# Reshaping a nanobody's interface with an HPt domain

The starting design was a 118-residue nanobody modelled against a largely helical surface of its target, an HPt domain-containing protein from the Bacteroidota/Chlorobiota group.

Target sequence: MKIPDDPFVQELLPEFIDTWMDDLQNNMPKYLESKNSTELYRLAHTLKGSCLQFGLDEIAAKGIELMEYAKNEEWSKANEIANSLLGLFKNAKDFLIEKGLYEIE

Starting nanobody: QVQLQESGGGLVQAGGSLRLSCAASGYTVSDWSFGWYRQAPGKEREFVAAIRRDGSTYYADSVKGRFTISRDNAKNTVYLQMNSLKPEDTAVYYCAAFLKSALGRLYWGQGTQVTVSS

This is the structural model for those sequences.
Amino acid sequence: MKIPDDPFVQELLPEFIDTWMDDLQNNMPKYLESKNSTELYRLAHTLKGSCLQFGLDEIAAKGIELMEYAKNEEWSKANEIANSLLGLFKNAKDFLIEKGLYEIE
Amino acid sequence: QVQLQESGGGLVQAGGSLRLSCAASGYTVSDWSFGWYRQAPGKEREFVAAIRRDGSTYYADSVKGRFTISRDNAKNTVYLQMNSLKPEDTAVYYCAAFLKSALGRLYWGQGTQVTVSS
């Protein structure tokens, strides 16, 4: 993980990560369960764009894959990507904790 | 849809002052974090100042003591007071907003030109 040089982005990274971890647990599963391809695609597009802004390039790449799976209604693959996303954000959180840039709950 | 519009730029003599405004529309949110950035011709966009949701502020070293960021939540507007301006402050100034309700997306304004003459 590369921490951006931008002080505004660095300051906001913990809240950004917490916001997405909450969404991945409480919102994205609803779109997968209902097979709502339109909203899943929109959420994945937001994930990609916002993760690029915050320097989370690996997660942004997963957002691109999820967009494609949502568009093509490949639900098994979409679920696999969605299930991996929480772990990727947890890894980013752990990295920031190690660097002293994240408030521990 | 969040839209950010900067205003208050212009031509000013070195040593002078300007106050930039950034009006946010589309949402009325007291819980935004705002930042100001600037980009001079041929240079990368650089951070200038930020204000957190709790009202605390922080600045790039190059502007510390000369620039002040503030917010009027009732008007949904952020300000950048720029004092003791120098020619090297010449740039297009952009505001940015972090919006938790938009899943942490950063929004950018279109920019306002500030030109400081010697």

All structures and outcomes were computed rather than measured, with each effect judged by comparing predicted interfaces. Numbering runs sequentially along each chain, following no antibody scheme, and all mutations belong to the nanobody.

Target Phe8 sat among nanobody Ser33, Tyr37, Phe47, Ala50, Tyr58 and Leu106, with framework Tyr37 also hydrogen bonding to target Asp6. In CDR2, Arg52 and Arg53 formed salt bridges with target Glu11 and Glu15, respectively. CDR3 covered the rest: Phe98 lay against target Leu12, Glu15, Phe16 and Phe54, Lys100 met target Glu15 and Thr19, and Leu103 and Leu106 made backbone hydrogen bonds to target Trp20 and Gln53, respectively.

## Variant 1

The combination p.Phe34Val/p.Arg52Tyr/p.Tyr58Asp/p.Phe98Tyr scored above the starting design and became the current lead. Nanobody position 52 exchanged its salt bridge for packing against target Phe8, Glu11 and Leu12. Tyr98 kept target Leu12 and Phe54, trading Glu15 and Phe16 for Phe8. Nanobody Asp58 gave up the former ring's packing, while Val34 stayed marginal. Aromatic cover over the target's hydrophobic Phe8 and Leu12 plausibly outweighed the losses, though no mutation was isolated.

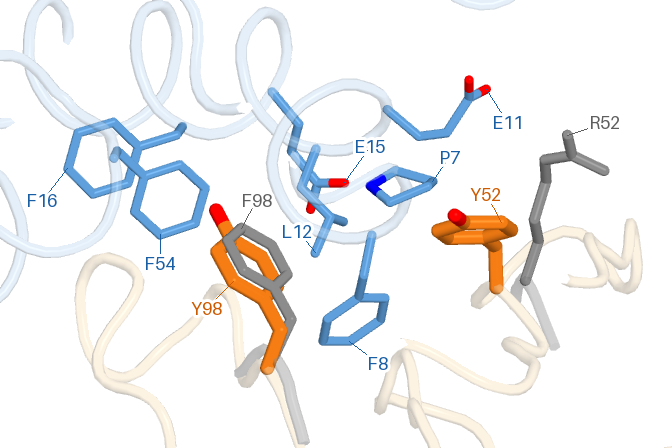
Mutations p.Phe98Tyr/p.Arg52Tyr, with old side chains gray, new ones orange, and target residues, including Phe8, Glu11, Leu12 and Phe54, blue. Here and below, any dashes link polar atoms that lie close in one sampled model; only those that persist from model to model count as bonds in the text.

## Variant 2

With p.Gly35Asp/p.Ala50Leu/p.Asp54Thr/p.Gly104Tyr, the design scored far below the current lead. No reliable binding arrangement emerged, so new contacts could not be read. Nanobody Gly35 and Ala50 had bordered target Phe8, and larger side chains there, one of them charged, may have left the ring too little room.

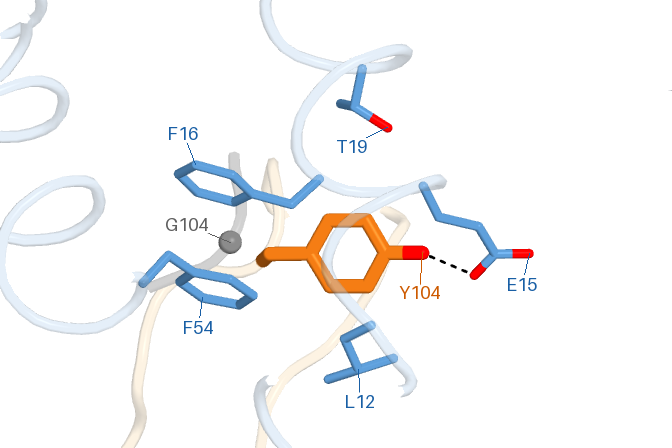
Mutation p.Gly104Tyr with target Glu15, Phe16 and Thr19.

## Variant 3

Introducing p.Tyr52Phe/p.Leu103Asp/p.Gly104Arg/p.Leu106Val left the design about level with the current lead, which was retained. Nanobody Phe52 preserved the tyrosine's contacts, suggesting that the ring mattered more than its hydroxyl. Asp103 lost its hold on target Trp20, but Arg104 reached that ring and formed a salt bridge with target Asp23. Val106 added packing against target Phe8 and Phe54. Gains and losses apparently cancelled.

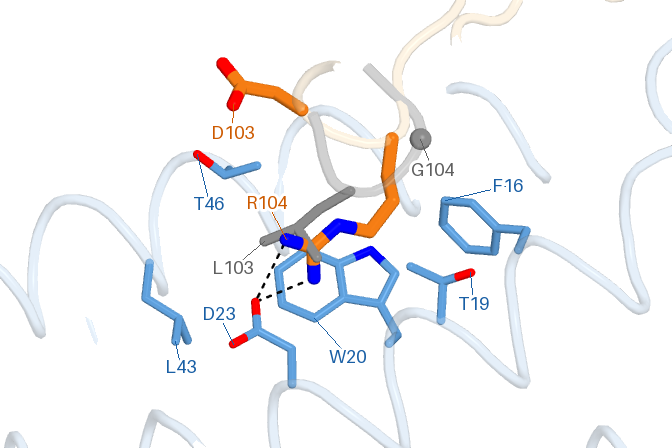
Mutations p.Gly104Arg/p.Leu103Asp with target Phe16, Trp20 and Asp23.

## Variant 4

The set p.Asp31Arg/p.Leu99Asn/p.Ala102Leu/p.Leu103Asn scored roughly the same as the current lead and was not kept. Nanobody Arg31, Asn99 and Leu102 made no lasting contact. Asn103 only grazed the surface where leucine had engaged target Trp20, Asp23 and Thr46. New packing of Tyr98 against target Phe16, and of Leu106 against target Phe8, may have compensated.

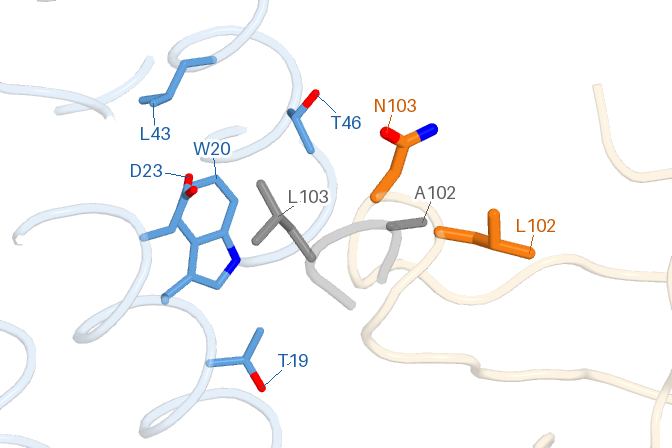
Mutations p.Leu103Asn/p.Ala102Leu with target Trp20, Asp23 and Thr46.

## Variant 5

The design carrying p.Val34Met/p.Asp54Ser/p.Leu103Pro/p.Arg105Ile scored below the current lead. Nanobody Pro103 lost leucine's close packing and its backbone hydrogen bond to target Trp20, perhaps because proline restricts the shape of a loop. Ile105 gained contact with target Thr46, but Tyr52 slipped off target Leu12. Nanobody positions 34 and 54 still contributed little or no contact.

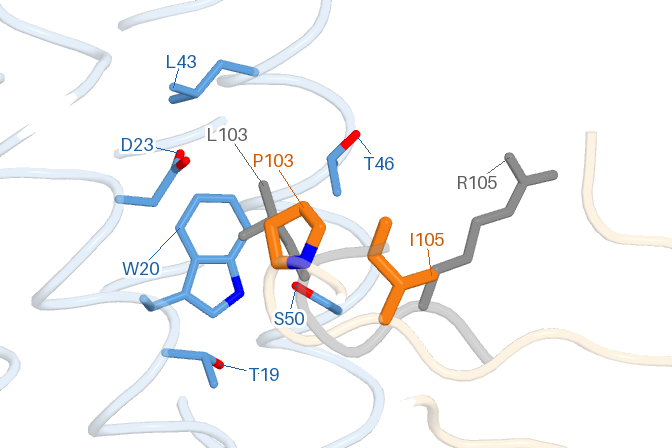
Mutations p.Leu103Pro/p.Arg105Ile with target Trp20, Thr46 and Ser50.

## Variant 6

Mutations p.Tyr52Ser/p.Asp58Leu/p.Gly104Asp together scored below the current lead. Nanobody Ser52 hydrogen bonded to target Glu11 but did not replace the ring's cover over target Phe8 and Leu12. Leu58 settled against target Pro7, while Asp104 merely brushed target Phe16 and Ser50. Lost aromatic packing, along with loss of the Leu103 backbone bond to target Trp20, could explain the decline.

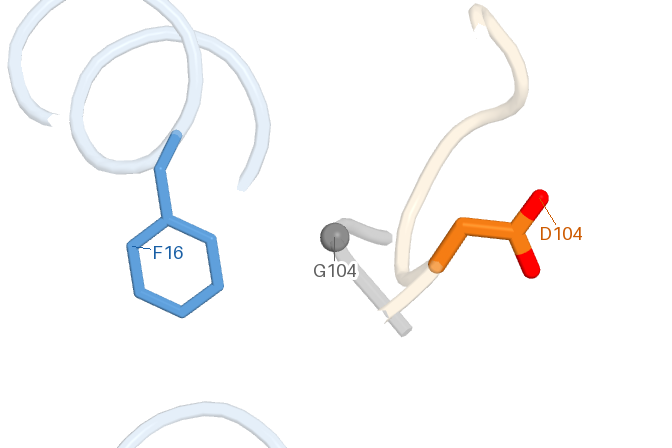
Mutation p.Gly104Asp with target Phe16.

## Variant 7

For p.Ser33Gly/p.Asp58Asn/p.Tyr98Asp/p.Leu103Phe, the score fell far below that of the current lead. Nanobody Asp98 kept target Leu12 but lost Phe8 and Phe54, and Gly33 loosened the enclosure of target Phe8. Phe103 packed much as leucine had, without the backbone bond. Putting a carboxylate in place of a ring among hydrophobic residues was probably costly, since charged groups resist leaving water.

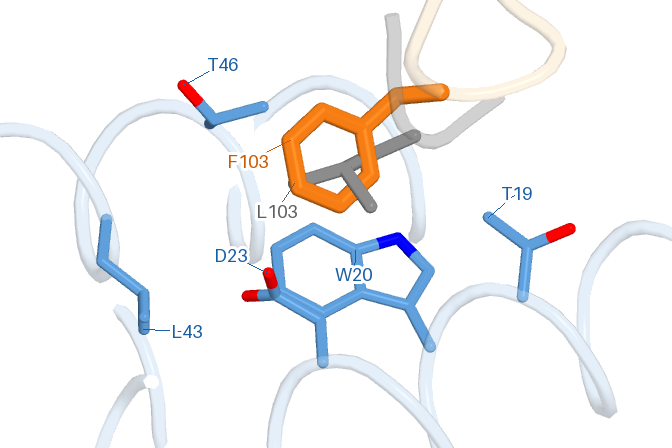
Mutation p.Leu103Phe with target Trp20, Asp23 and Thr46.

## Variant 8

The combination p.Val34Phe/p.Arg53Trp/p.Asp58Asn/p.Gly104Arg scored below the current lead. Nanobody Trp53 replaced a salt bridge with packing against target Leu12 and Glu15. Arg104 again paired with target Asp23 and lay along Thr19 and Trp20, while nanobody Leu103 lost its backbone bond. Given these gains, the contacts did not clearly explain the result.

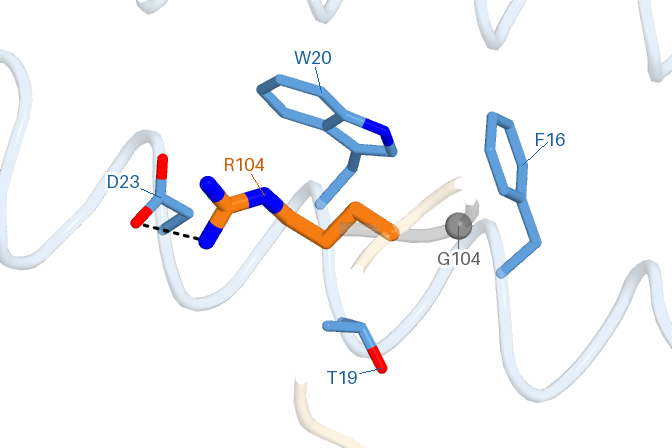
Mutation p.Gly104Arg with target Thr19, Trp20 and Asp23.

## Variant 9

With p.Gly35Leu/p.Tyr52Lys/p.Asp54Glu/p.Leu103Pro, the nanobody scored far below the current lead. It could not be placed on the target with confidence. Crowding of target Phe8 by Leu35, removal of the nanobody's Tyr52 ring and a proline constraint in CDR3 were all possible causes.

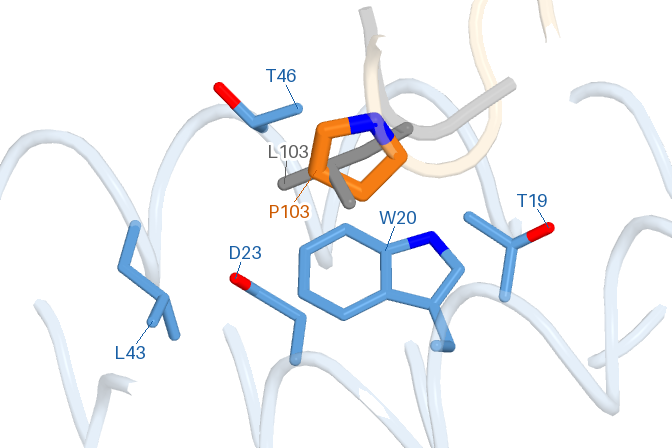
Mutation p.Leu103Pro with target Trp20, Asp23 and Thr46.

## Variant 10

The set p.Tyr52Gly/p.Ala96Val/p.Tyr98Gln/p.Leu103Tyr scored far below the current lead. Nanobody Gly52 made no stable contact, and Gln98 retained only target Leu12. Val96 gained packing against target Phe8, while Tyr103 reached target Leu43 and hydrogen bonded to Asp23. Those additions apparently could not offset removing both aromatic side chains from the hydrophobic patch.

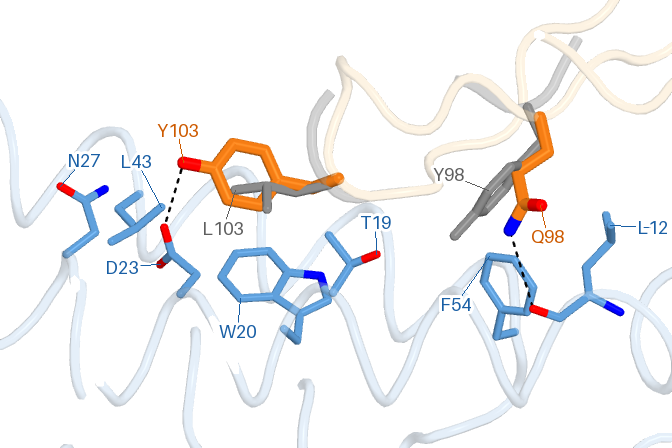
Mutations p.Leu103Tyr/p.Tyr98Gln with target Leu12, Trp20, Asp23 and Phe54.

## Variant 11

Mutations p.Leu103Asn/p.Arg105Met/p.Leu106Ile scored above the current lead and were carried forward. Nanobody Asn103 kept the backbone bond to target Trp20 and added a hydrogen bond to target Asp23, neither of which it had made in variant 4. Where arginine had found no steady partner, Met105 lay across target Thr46, Gly49 and Ser50, small residues that may suit a flexible, uncharged chain. Ile106 made a backbone bond to target Gln53 and extended its packing to Phe54. The benefit may have been shared along the loop.

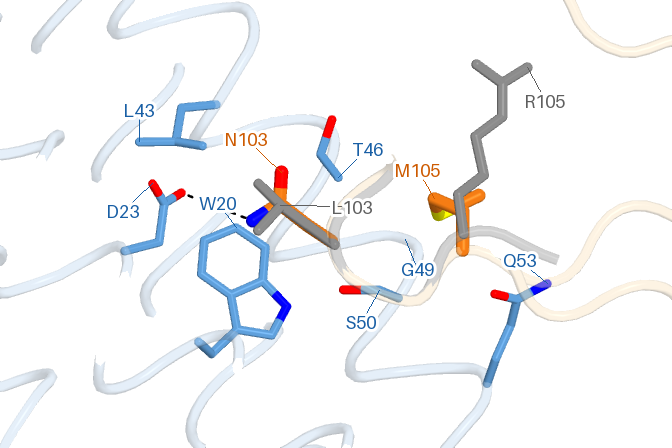
Mutations p.Leu103Asn/p.Arg105Met with target Trp20, Asp23, Thr46 and Ser50.

## Variant 12

Applied to the new current lead, p.Gly35Ala/p.Tyr52Ser/p.Gly104Leu/p.Ile106Ser scored far below it. Nanobody Ser52 again offered a hydrogen bond in place of ring packing, and Ser106 let go of target Gln53 and Phe54. Ala35 met target Phe8 while Tyr98 lost it, and Leu104 packed only against target Ser50. The serines probably removed too much hydrophobic cover.

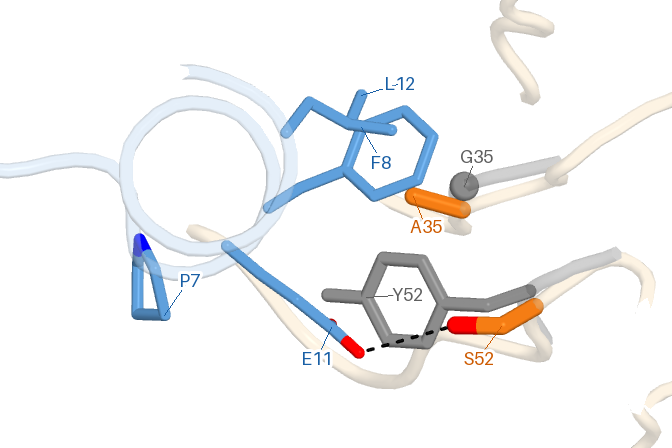
Mutations p.Tyr52Ser/p.Gly35Ala with target Phe8, Glu11 and Leu12.

## Variant 13

The design carrying p.Asp31Arg/p.Arg53Ser/p.Leu99Asn/p.Gly104Leu scored above the current lead and replaced it. Where glycine had only skimmed the surface, nanobody Leu104 nestled against target Phe16, Thr19 and Trp20. Ser53 surrendered the salt bridge to target Glu15, Asn103 lost target Trp20, and nanobody positions 31 and 99 stayed out of contact. Burying leucine against aromatic rings was the likeliest gain, although variant 12 suggested that this placement depended on the surrounding residues.

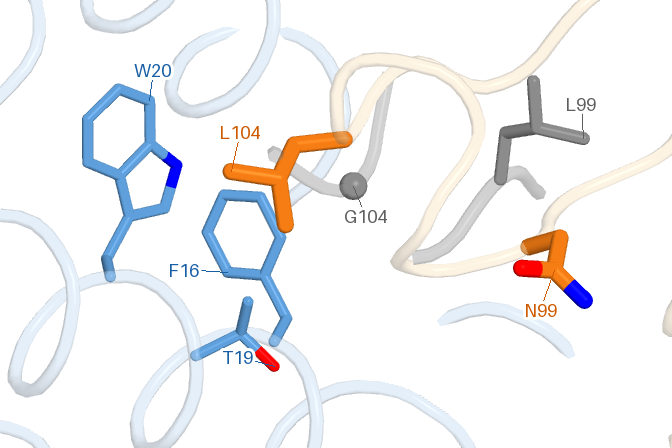
Mutations p.Gly104Leu/p.Leu99Asn with target Phe16, Thr19 and Trp20.

## Variant 14

Introducing p.Val34Leu/p.Ala50Asp/p.Leu104Ile/p.Ile106Phe gave a score far below the current lead's. The predicted complex was too uncertain for contacts to be assigned. Nanobody Asp50 would have put a charge where alanine had touched target Phe8. The altered shapes at nanobody positions 104 and 106 might also have disturbed packing.

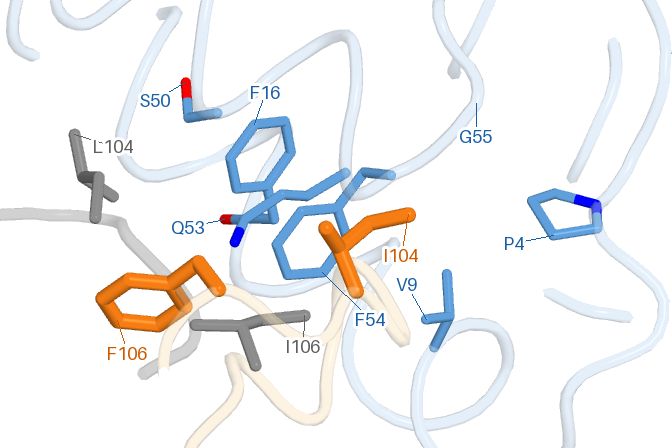
Mutations p.Leu104Ile/p.Ile106Phe, overlaid on the earlier design's pose, with target Phe16, Gln53 and Phe54.

## Variant 15

The combination p.Ala50Leu/p.Tyr52Ala/p.Leu104Glu/p.Ile106Val scored far below the current lead. With no trustworthy pose, only the old contacts offered clues. The mutations added bulk beside target Phe8, removed a ring that had covered it, and put a charge where leucine had met target Phe16 and Trp20.

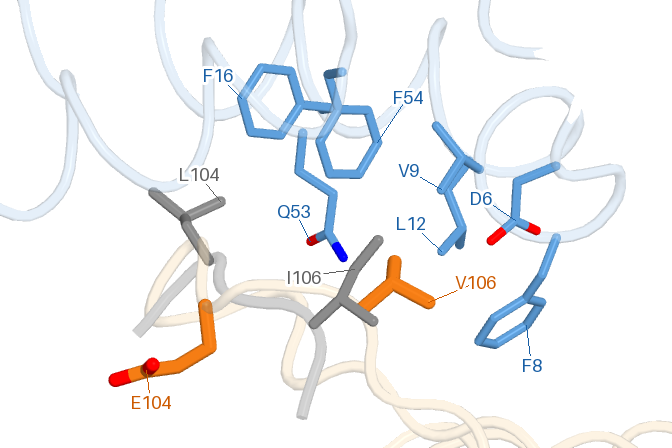
Mutations p.Ile106Val/p.Leu104Glu with target Phe8, Phe16, Gln53 and Phe54.

## Variant 16

With p.Gly35Phe/p.Ala96Phe/p.Lys100Asn/p.Met105Tyr, the design scored far below the current lead. Its placement on the target was unresolved. Nanobody Gly35 and Ala96 had both lightly touched target Phe8, so the new rings may have filled the space it needed. Any effect on the contacts of Lys100 with target Glu15, or Met105 with target Gly49 and Ser50, remained unknown.

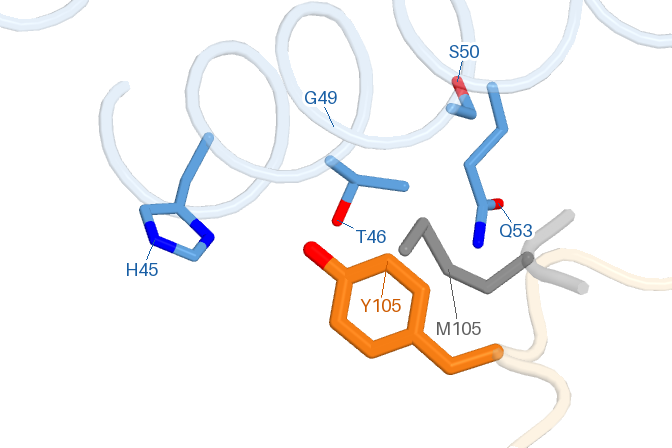
Mutation p.Met105Tyr, overlaid on the earlier design's pose, with target Thr46, Gly49 and Ser50.

## Variant 17

Mutations p.Asp54Ser/p.Ser101Asn/p.Met105Lys/p.Ile106Leu scored far below the current lead. Nanobody Lys105 kept target Ser50 but lost Gly49, while Leu106 preserved isoleucine's contacts and added target Phe8. Nanobody positions 54 and 101 stayed clear, and Leu104 gained backbone bonds to target Trp20 and Ser50. Lysine's charge may have been unwelcome, but the contacts did not account for so large a drop.

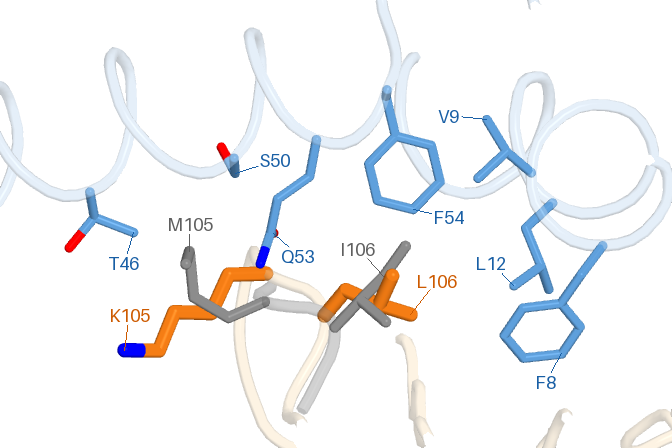
Mutations p.Ile106Leu/p.Met105Lys with target Phe8, Ser50, Gln53 and Phe54.

## The resulting design

Variant 13, which also carried the mutations of variants 1 and 11, was the best overall. It scored far above the starting design, and its interface was predicted with confidence.

Final sequence: QVQLQESGGGLVQAGGSLRLSCAASGYTVSRWSVGWYRQAPGKEREFVAAIYSDGSTDYADSVKGRFTISRDNAKNTVYLQMNSLKPEDTAVYYCAAYNKSANLMIYWGQGTQVTVSS

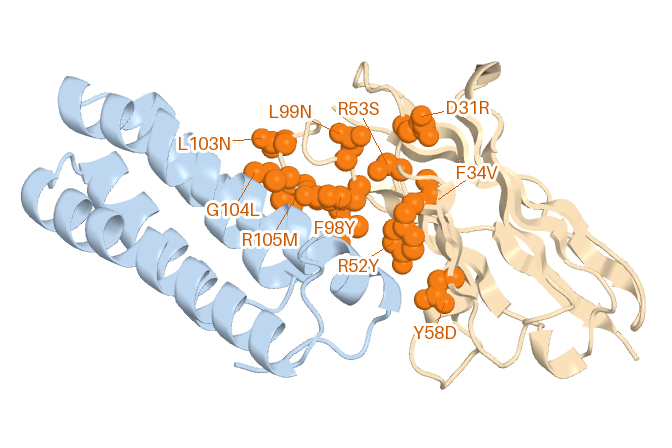
The whole final complex, with the target pale blue, the nanobody pale orange and side chains differing from the start as orange spheres.

## What this target wants from a binder

The predictions favored a roomy hydrophobic enclosure for target Phe8, built from nanobody Ser33, Tyr37, Phe47 and Ala50, with aromatic rings at 52 and 98 also covering target Leu12. In CDR3, they favored leucine at 104 against target Phe16 and Trp20, methionine at 105 over target Gly49 and Ser50, and isoleucine at 106 against target Phe54, with a backbone bond to target Gln53. Nanobody position 103 accepted leucine or asparagine, and the original CDR2 salt bridges were dispensable.

Because mutations always came in groups, these individual preferences remained inferences. The clearest things to avoid were enlarging nanobody Gly35 or Ala50 and removing the ring at 52 or 98, since every variant that did so scored lower. Proline at nanobody position 103 and acidic residues at 104 likewise appeared only in lower-scoring designs. Overall, the predictions favored covering the target's hydrophobic residues while leaving room for its Phe8.